The target is a bacterial DUF6036 domain-containing protein.

Target sequence: MRRDQLEHLIRASGAILGEDAVIVIGSQAILASRIDGLPEIVTRSIEADILPLDDPGETKATLVEGSIGEGSLFQESFGVYAQGVGQGTARLPDGWRERLVPLVTDNTRGVTGLCLEPHDLCVAKLLAGRPKDIAYVRALLEAGIVHGGLVQARLRDTAATPEERQRATARGGLRDR

Starting minibinder sequence: SKGIKYFIFMNQIIKQGLASKLVDLLENPDPDLEEFIEEIAEDKGFTIEEVRKLVDIFKIVFP

Backbone model:
Amino acid sequence: MRRDQLEHLIRASGAILGEDAVIVIGSQAILASRIDGLPEIVTRSIEADILPLDDPGETKATLVEGSIGEGSLFQESFGVYAQGVGQGTARLPDGWRERLVPLVTDNTRGVTGLCLEPHDLCVAKLLAGRPKDIAYVRALLEAGIVHGGLVQARLRDTAATPEERQRATARGGLRDR
Amino acid sequence: SKGIKYFIFMNQIIKQGLASKLVDLLENPDPDLEEFIEEIAEDKGFTIEEVRKLVDIFKIVFP
Repeated sequence: MRRDQLEHLIRASGAILGEDAVIVIGSQAILASRIDGLPEIVTRSIEADILPLDDPGETKATLVEGSIGEGSLFQESFGVYAQGVGQGTARLPDGWRERLVPLVTDNTRGVTGLCLEPHDLCVAKLLAGRPKDIAYVRALLEAGIVHGGLVQARLRDTAATPEERQRATARGGLRDR
Repeated sequence: SKGIKYFIFMNQIIKQGLASKLVDLLENPDPDLEEFIEEIAEDKGFTIEEVRKLVDIFKIVFP
């Protein structure tokens, strides 16, 4: 999606929940960190994954999805949608919350999109290991947008078995240190 | 609860085919918008103040 479309989803999510911030995870979180020079494969999605603050029961995630999710009038009108997600949706490196990249503009109308940092995003995708996730990570590595050494360092700071970390490293073609 | 009321409001507006009318009224918000708010409040079990807040949210979501 375009960055203005992500800003719209952030604004809408915040307005619906009556909250000044939402967390953005998944592929389109990259749009807070980079406007241009992104490979087409990393901007291809029309879905933004929205993780509401303080949502252990996923009630807020369900309201976001019900209001502006897949199949909604919002998607019909604007061609993009939000997926409401919970904290268990992705495995993330220690300290990921402190590394969130704020996206707040005049277009977000006082709502902050707290977007996942690109290296933490790559770790989550390598652990998930779907073919599209691997292609996404490899495209960012080839473009020089993320650094394999840092992805591997963040992977070591993530709750996973040695076998899972080794598999994720192989998936990304990451250099061992 | 704010999100729950917005969700219910939107489902009712869509079910009655009123979403396009609300968009048009927000572009020209004279007495017809106020009448719309009063009709929704009466018919759907919201207060007038609640409908005004829900319309404000709608305007942010569907600019």

All structures and binding outcomes described here come from computation, and none from experiment.

## Mutant 1: K2Q

The mutation K2Q, at the start of the binder's first helix, makes predicted binding much stronger. The original lysine only grazes target I16 and G18, whereas glutamine forms a hydrogen bond to the backbone of target A15. Helices often leave backbone carbonyls exposed near their ends, and a neutral amide is a good partner for them, which probably explains the gain. This mutant becomes the baseline, the design on which further mutations are made and against which they are judged.

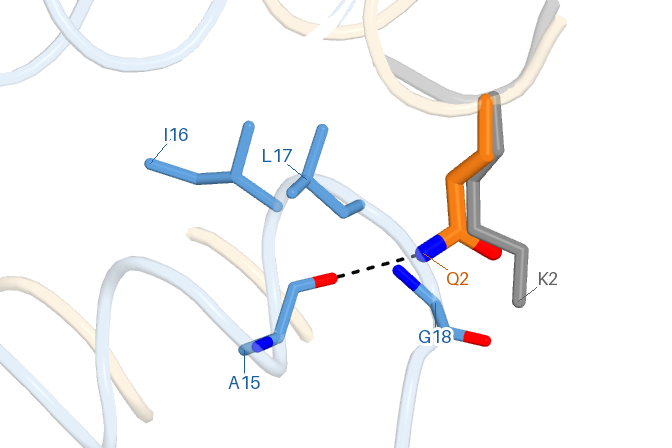
K2Q is shown with target A15, I16, L17 and G18, with the old side chain in gray, the new one in orange and target residues in blue. Dashes in these pictures mark polar contacts in a single prediction; the discussion ignores those that don't recur across predictions.

## Mutant 2: Y6F

With Y6F, also in the first helix, the rank is essentially unchanged. Phenylalanine lies against target I16 and S67 just as tyrosine does, so the hydroxyl seems to add little. Binder F62 loses its contact with target S77 at no evident cost. The baseline keeps Y6.

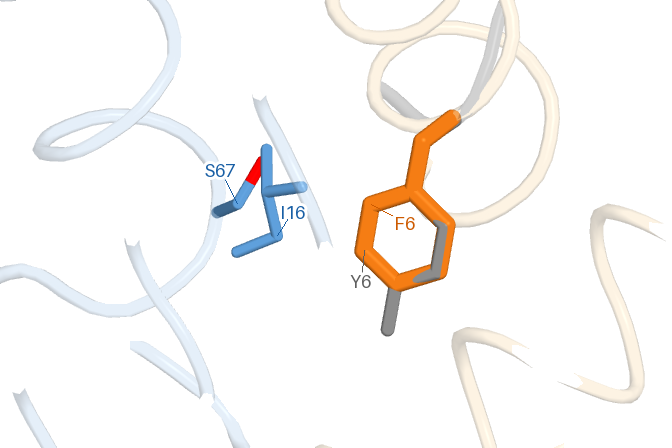
Y6F is shown beside target I16 and S67.

## Mutant 3: Q2I, L18K and I60T

Together, Q2I, L18K and I60T rank far lower. Isoleucine at binder position 2 cannot hydrogen-bond through its side chain, and the link to target A15 gives way to a glancing contact with I16. Nearby, binder G3 loses its backbone hydrogen bond to target I16, and binder F7 loses contact with target L63.

Position 18, in the second helix, has no lasting contact with the target before or after. In the fourth helix, T60 retains the backbone hydrogen bond to target R11 and the packing against R11 and A15. The loosened first helix is the likeliest cause, although no mutation is isolated. All three are discarded.

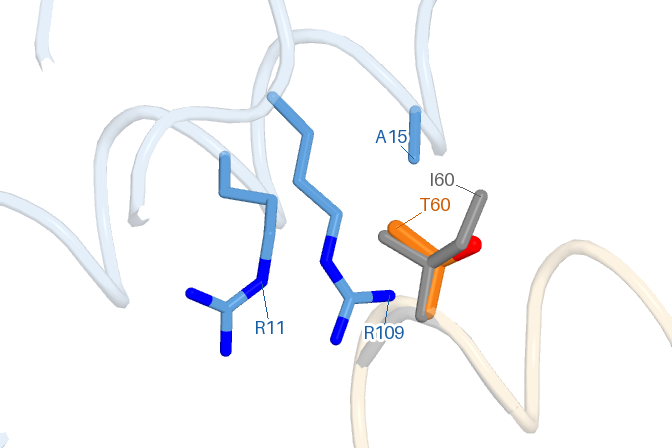
I60T is shown with target R11, A15 and R109.

## Mutant 4: L54S

L54S leaves predicted binding about where it was. Neither leucine nor serine at this position in the binder's fourth helix makes steady contact with the target, which may be why so large a change in polarity passes unnoticed. L54 stays.

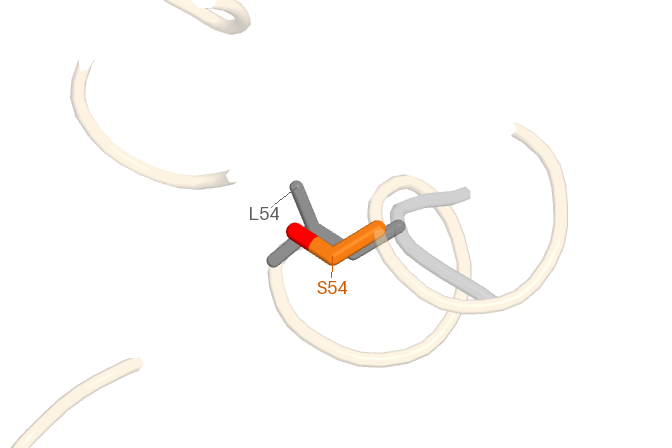
L54S is shown alone, with no target residue near enough to draw.

## Mutant 5: P63V

Changing the binder's last residue, P63V, gives a mutant that ranks higher. Proline rests against target H8, while valine gives up that contact and only brushes target R109. Binder F62 also loses contact with target S77. These contacts do not explain the gain, though removing the proline ring may let the tail settle more comfortably. V63 joins Q2 in the baseline.

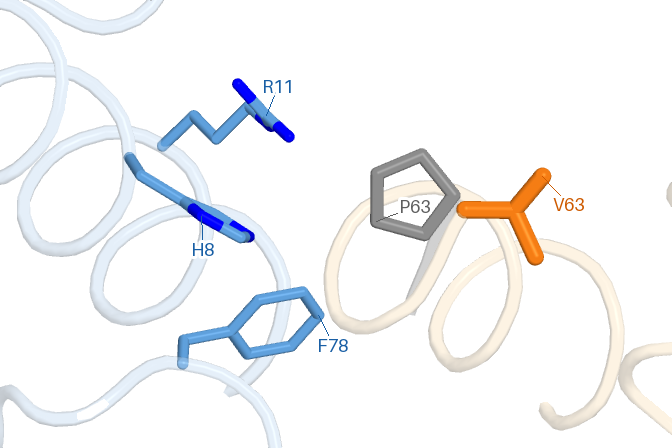
P63V is shown with target H8, R11 and F78.

## Mutant 6: G3R

Predicted binding is much weaker with G3R. Glycine lets the binder's first helix approach closely enough for a backbone-to-backbone hydrogen bond with target I16. Arginine trades that bond for one to the backbone of target L17, lies along target L17 and L63, and forms a salt bridge with target E19, but it also puts its positive charge near target K60.

Meanwhile binder Q2 loses its hydrogen bond to target A15, binder Y6 leaves target S67, and binder I57 leaves target I16. The long side chain appears to wedge the surfaces apart, costing more than its own contacts repay. The mutation is dropped.

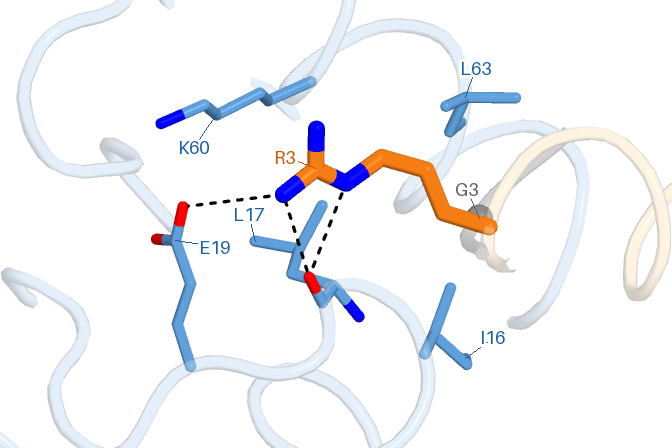
G3R is shown among target I16, L17, E19, K60 and L63.

## Mutant 7: G3A, I4L and I60D

The combination of G3A, I4L and I60D ranks higher. In place of glycine's hydrogen bond, binder A3 sets a methyl group against target I16 and L63, apparently fitting where arginine is too large. Binder L4 touches target L63, as isoleucine did. Binder D60 keeps the backbone hydrogen bond to target R11 and the contact with A15, and exchanges packing against R11 for a salt bridge with R109. An acid is a natural match for this pair of arginines.

Two more hydrogen bonds appear, from binder Q2 to the backbone of target I16 and from the backbone of binder V63 to target R109. Both ends of the binder thus look better anchored, but the credit cannot be divided among the mutations. All three enter the baseline.

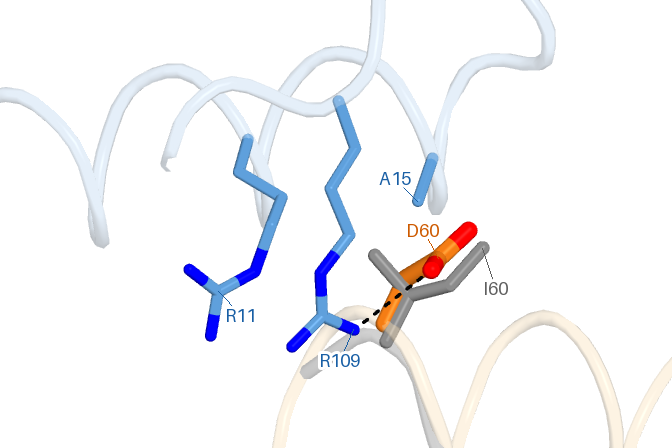
I60D is shown with target R11, A15 and R109.

## Mutant 8: F7Y, I13V and I48V

Introducing F7Y, I13V and I48V makes no appreciable difference to the rank. Binder Y7 covers target L63 and G66 as phenylalanine does; a glycine, having no side chain, leaves room for a flat ring to lie against a helix. Binder positions 13 and 48, in the first and fourth helices, stay clear of the target with either residue. The baseline is unchanged.

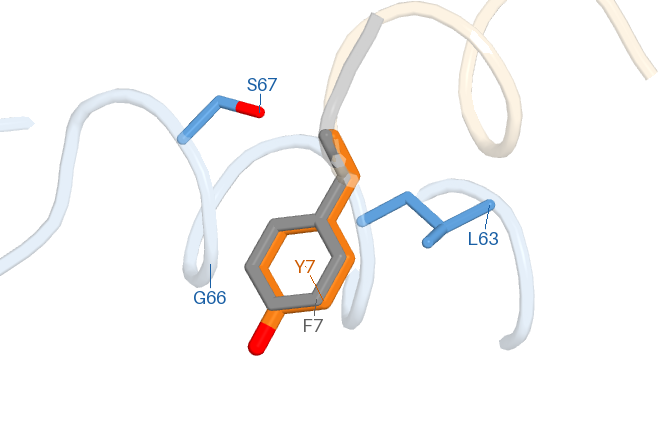
F7Y is shown with target L63, G66 and S67.

## Mutant 9: Q2R, L4A and K59R

For the mutant carrying Q2R, L4A and K59R, predicted binding is weaker. Binder R2 still hydrogen-bonds to the backbone of target A15 and now touches G18, but lacks glutamine's second bond, to I16. Binder A4 still reaches target L63, with less hydrophobic surface to offer. At binder position 59, the hydrogen bond to target R109 comes from the backbone and survives. The changes at positions 2 and 4 are the more plausible causes, though neither is tested alone. None of the three is kept.

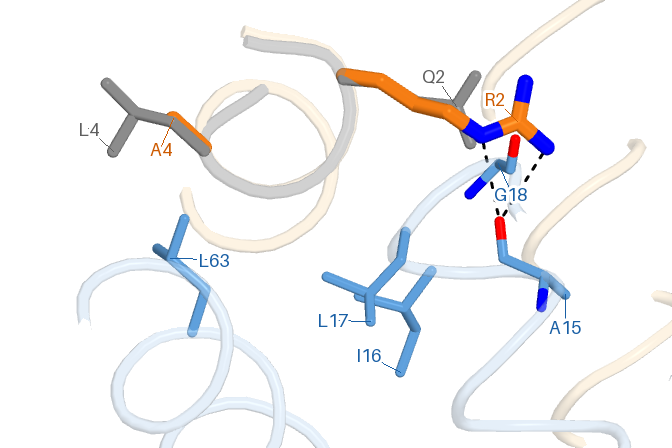
Q2R and L4A are shown with target A15, I16, L17, G18 and L63.

## Mutant 10: K59Y

K59Y ranks level with the baseline. The backbone hydrogen bond from binder position 59 to target R109 fades to a light touch, while binder A3 gains a contact with target L17. Either the changes offset each other or neither matters much. K59 is retained.

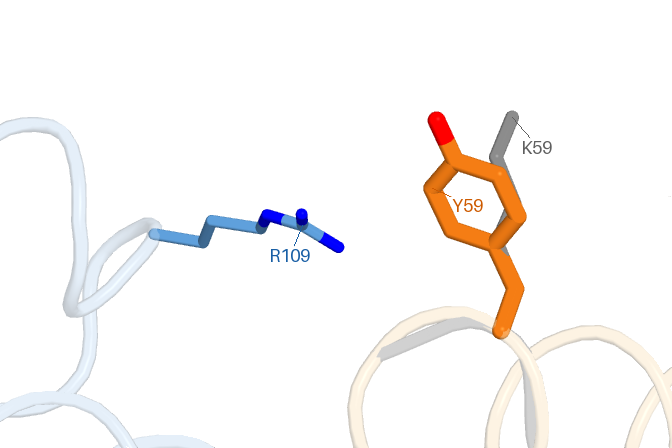
K59Y is shown beside target R109.

## Mutant 11: F7Y

On its own, F7Y has little effect on predicted binding. The ring again lies over target L63 and G66. As in mutant 8, the added hydroxyl seems to be tolerated without contributing, and the baseline keeps F7.

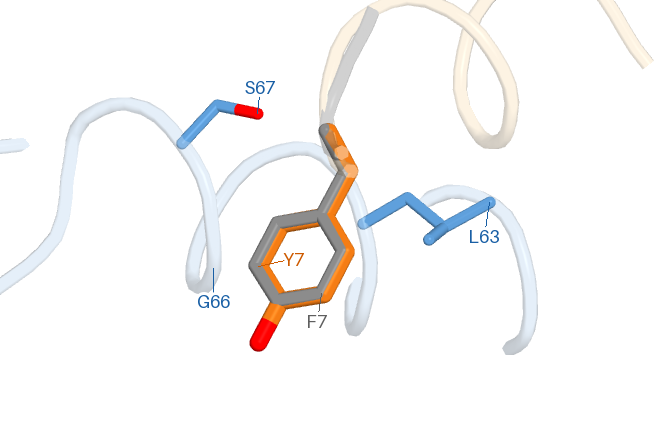
F7Y is shown next to target L63, G66 and S67.

## Mutant 12: V61M

The mutation V61M, near the end of the binder's fourth helix, ranks far lower. Valine nestles among target A12, I16 and F74 while its backbone hydrogen-bonds to target H8. Methionine preserves that bond and the contacts with A12 and I16, but loses F74. Binder Q2 also loses its hydrogen bond to target I16, binder I57 its contact with the same residue, and binder D60 its contact with target A15. The longer side chain probably overfills a shallow hollow and displaces its neighbors. V61 remains.

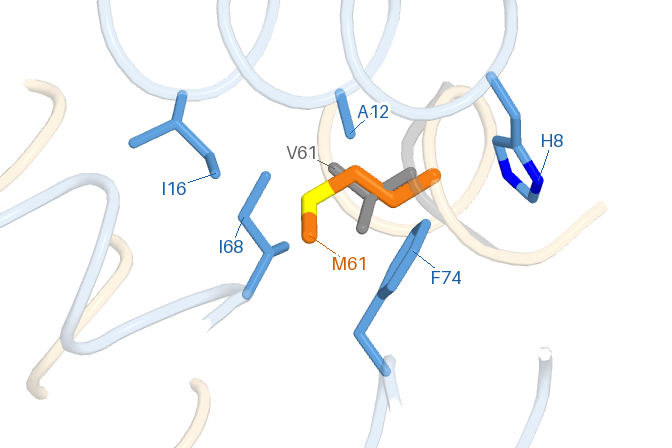
V61M is shown among target H8, A12, I16, I68 and F74.

## Mutant 13: V61L

With V61L, predicted binding is much weaker. Like methionine, leucine holds on to target H8, A12 and I16 but misses F74, and here the backbone of binder V63 loses its hydrogen bond to target R109. Both replacements are hydrophobic, so shape is the likely issue: valine is shorter and branches right beside the backbone. The baseline again keeps V61.

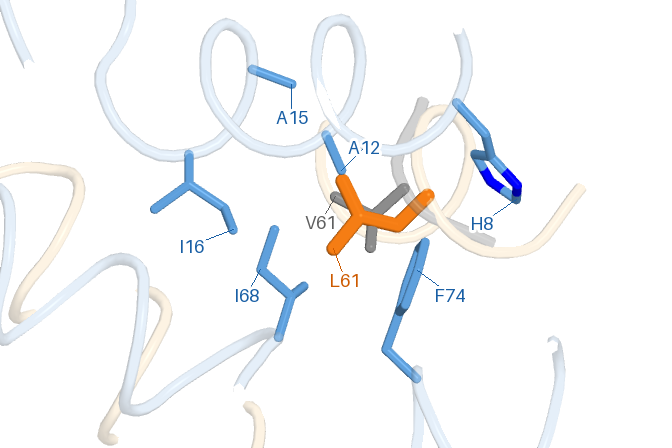
V61L is shown among target H8, A12, A15, I16, I68 and F74.

## Mutant 14: I14Y, A19V and I57Y

I14Y, A19V and I57Y together rank far lower. In the baseline, binder I14 in the first helix rests on target L73, binder A19 in the second helix grazes the same residue, and binder I57 lies against target A15 and I16. The mutant cannot be placed reliably on the target, so its contacts are unknown. All three side chains grow, making crowding a reasonable guess, but no single one can be blamed. The set is discarded.

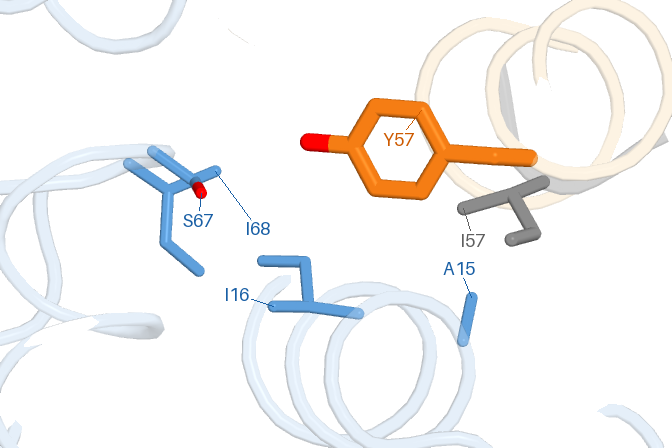
I57Y is shown with target A15, I16, S67 and I68.

## Mutant 15: Y6F

Tried on the present baseline, Y6F leaves the rank virtually unmoved. The ring keeps its contacts with target I16 and S67, and binder M10 gains one with S67 to no clear benefit. The hydroxyl therefore looks dispensable in two different backgrounds. Y6 stays.

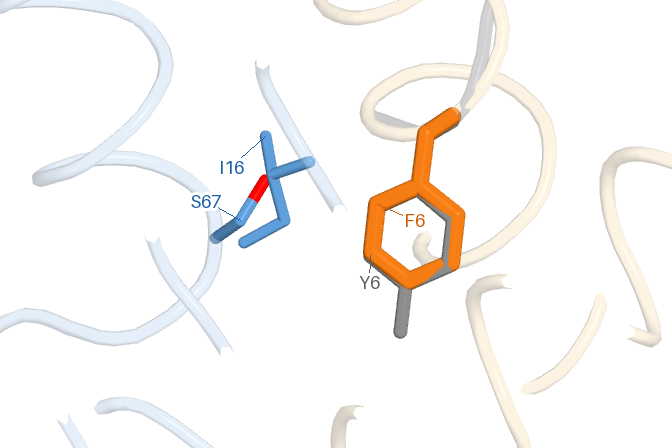
Y6F is shown against target I16 and S67.

## Mutant 16: Y6R

Y6R makes predicted binding far weaker. Arginine still touches target I16 but not S67, and the contacts of the binder's first helix rearrange. Binder A3 moves from target I16 to L17, binder F7 picks up target S67, and binder M10 picks up target I16. Binder Q2 loses both hydrogen bonds to the target backbone.

Since phenylalanine substitutes well, the aromatic ring is probably what seats this helix, a job poorly suited to a flexible, charged chain. The mutation is not kept.

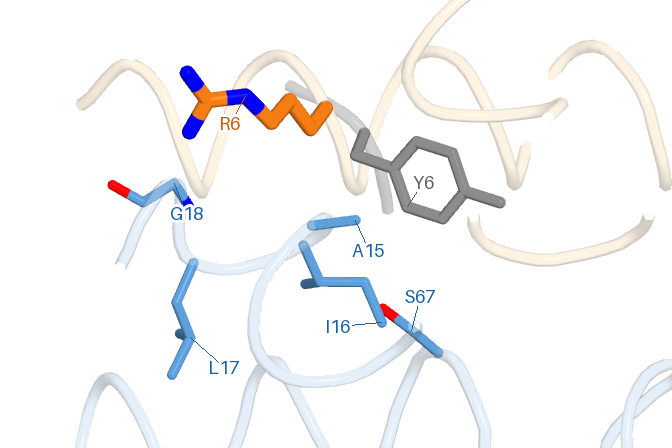
Y6R is shown with target A15, I16, L17, G18 and S67.

## Mutant 17: L4F, A19G and I57E

The mutant with L4F, A19G and I57E ranks far lower. It replaces binder residues that touch target L63, L73 and the A15–I16 pair, respectively, and its own position on the target is too uncertain to yield contacts. Glutamate could put a charge against a nonpolar patch, glycine could weaken the second helix, and phenylalanine could crowd target L63. These possibilities cannot be separated, and the baseline stands.

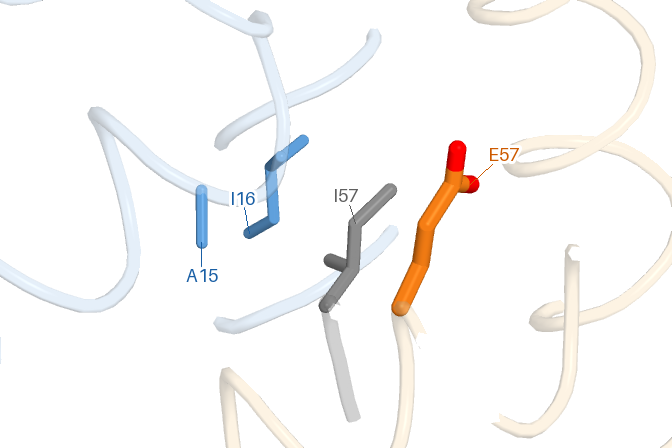
I57E is shown beside target A15 and I16.

## What the target favors

The best design overall is mutant 7, which carries K2Q, G3A, I4L, I60D and P63V. It ranks far higher than the starting design, and its interface is predicted with confidence.

Final sequence: SQALKYFIFMNQIIKQGLASKLVDLLENPDPDLEEFIEEIAEDKGFTIEEVRKLVDIFKDVFV

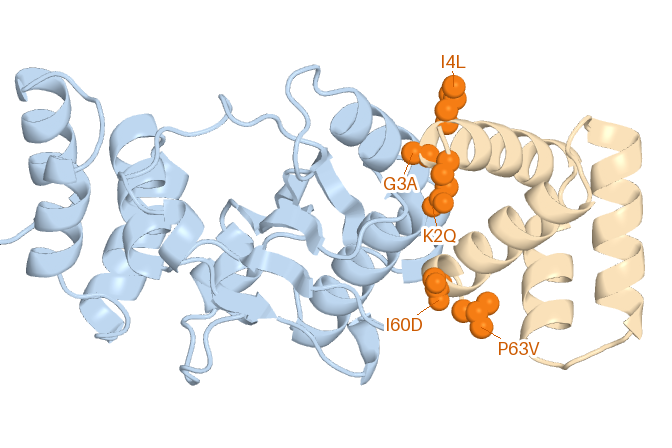
The whole final complex is shown with the target in pale blue, the binder in pale orange and side chains that differ from the start as orange spheres.

The predictions favor a close hydrophobic fit around target I16, L63, L73 and F74, with polar anchors at both ends of the binder. In the binder's first helix, they prefer glutamine at position 2 to bond with the target backbone at A15 and I16, a small residue such as alanine at 3, and an aromatic ring at 6. Phenylalanine and tyrosine serve equally at 6 and 7. Leucine or isoleucine at 4 meets target L63.

At the binder's other end, valine at 61 is favored over longer hydrophobic residues, and valine at 63 over proline. Aspartate at 60 pairs with target R109, though its benefit is seen only alongside other mutations. Binder I14 and I57 supply nonpolar contacts but are never changed alone, and F62, which lies against target L73, F74 and F78, is untested. Binder positions 13, 48, 54 and 59 accept the substitutions tried with little apparent effect.

The predictions argue against arginine at binder position 3 or 6, against lengthening the side chain at 61, and against any new contact bought at the price of Q2's hydrogen bonds.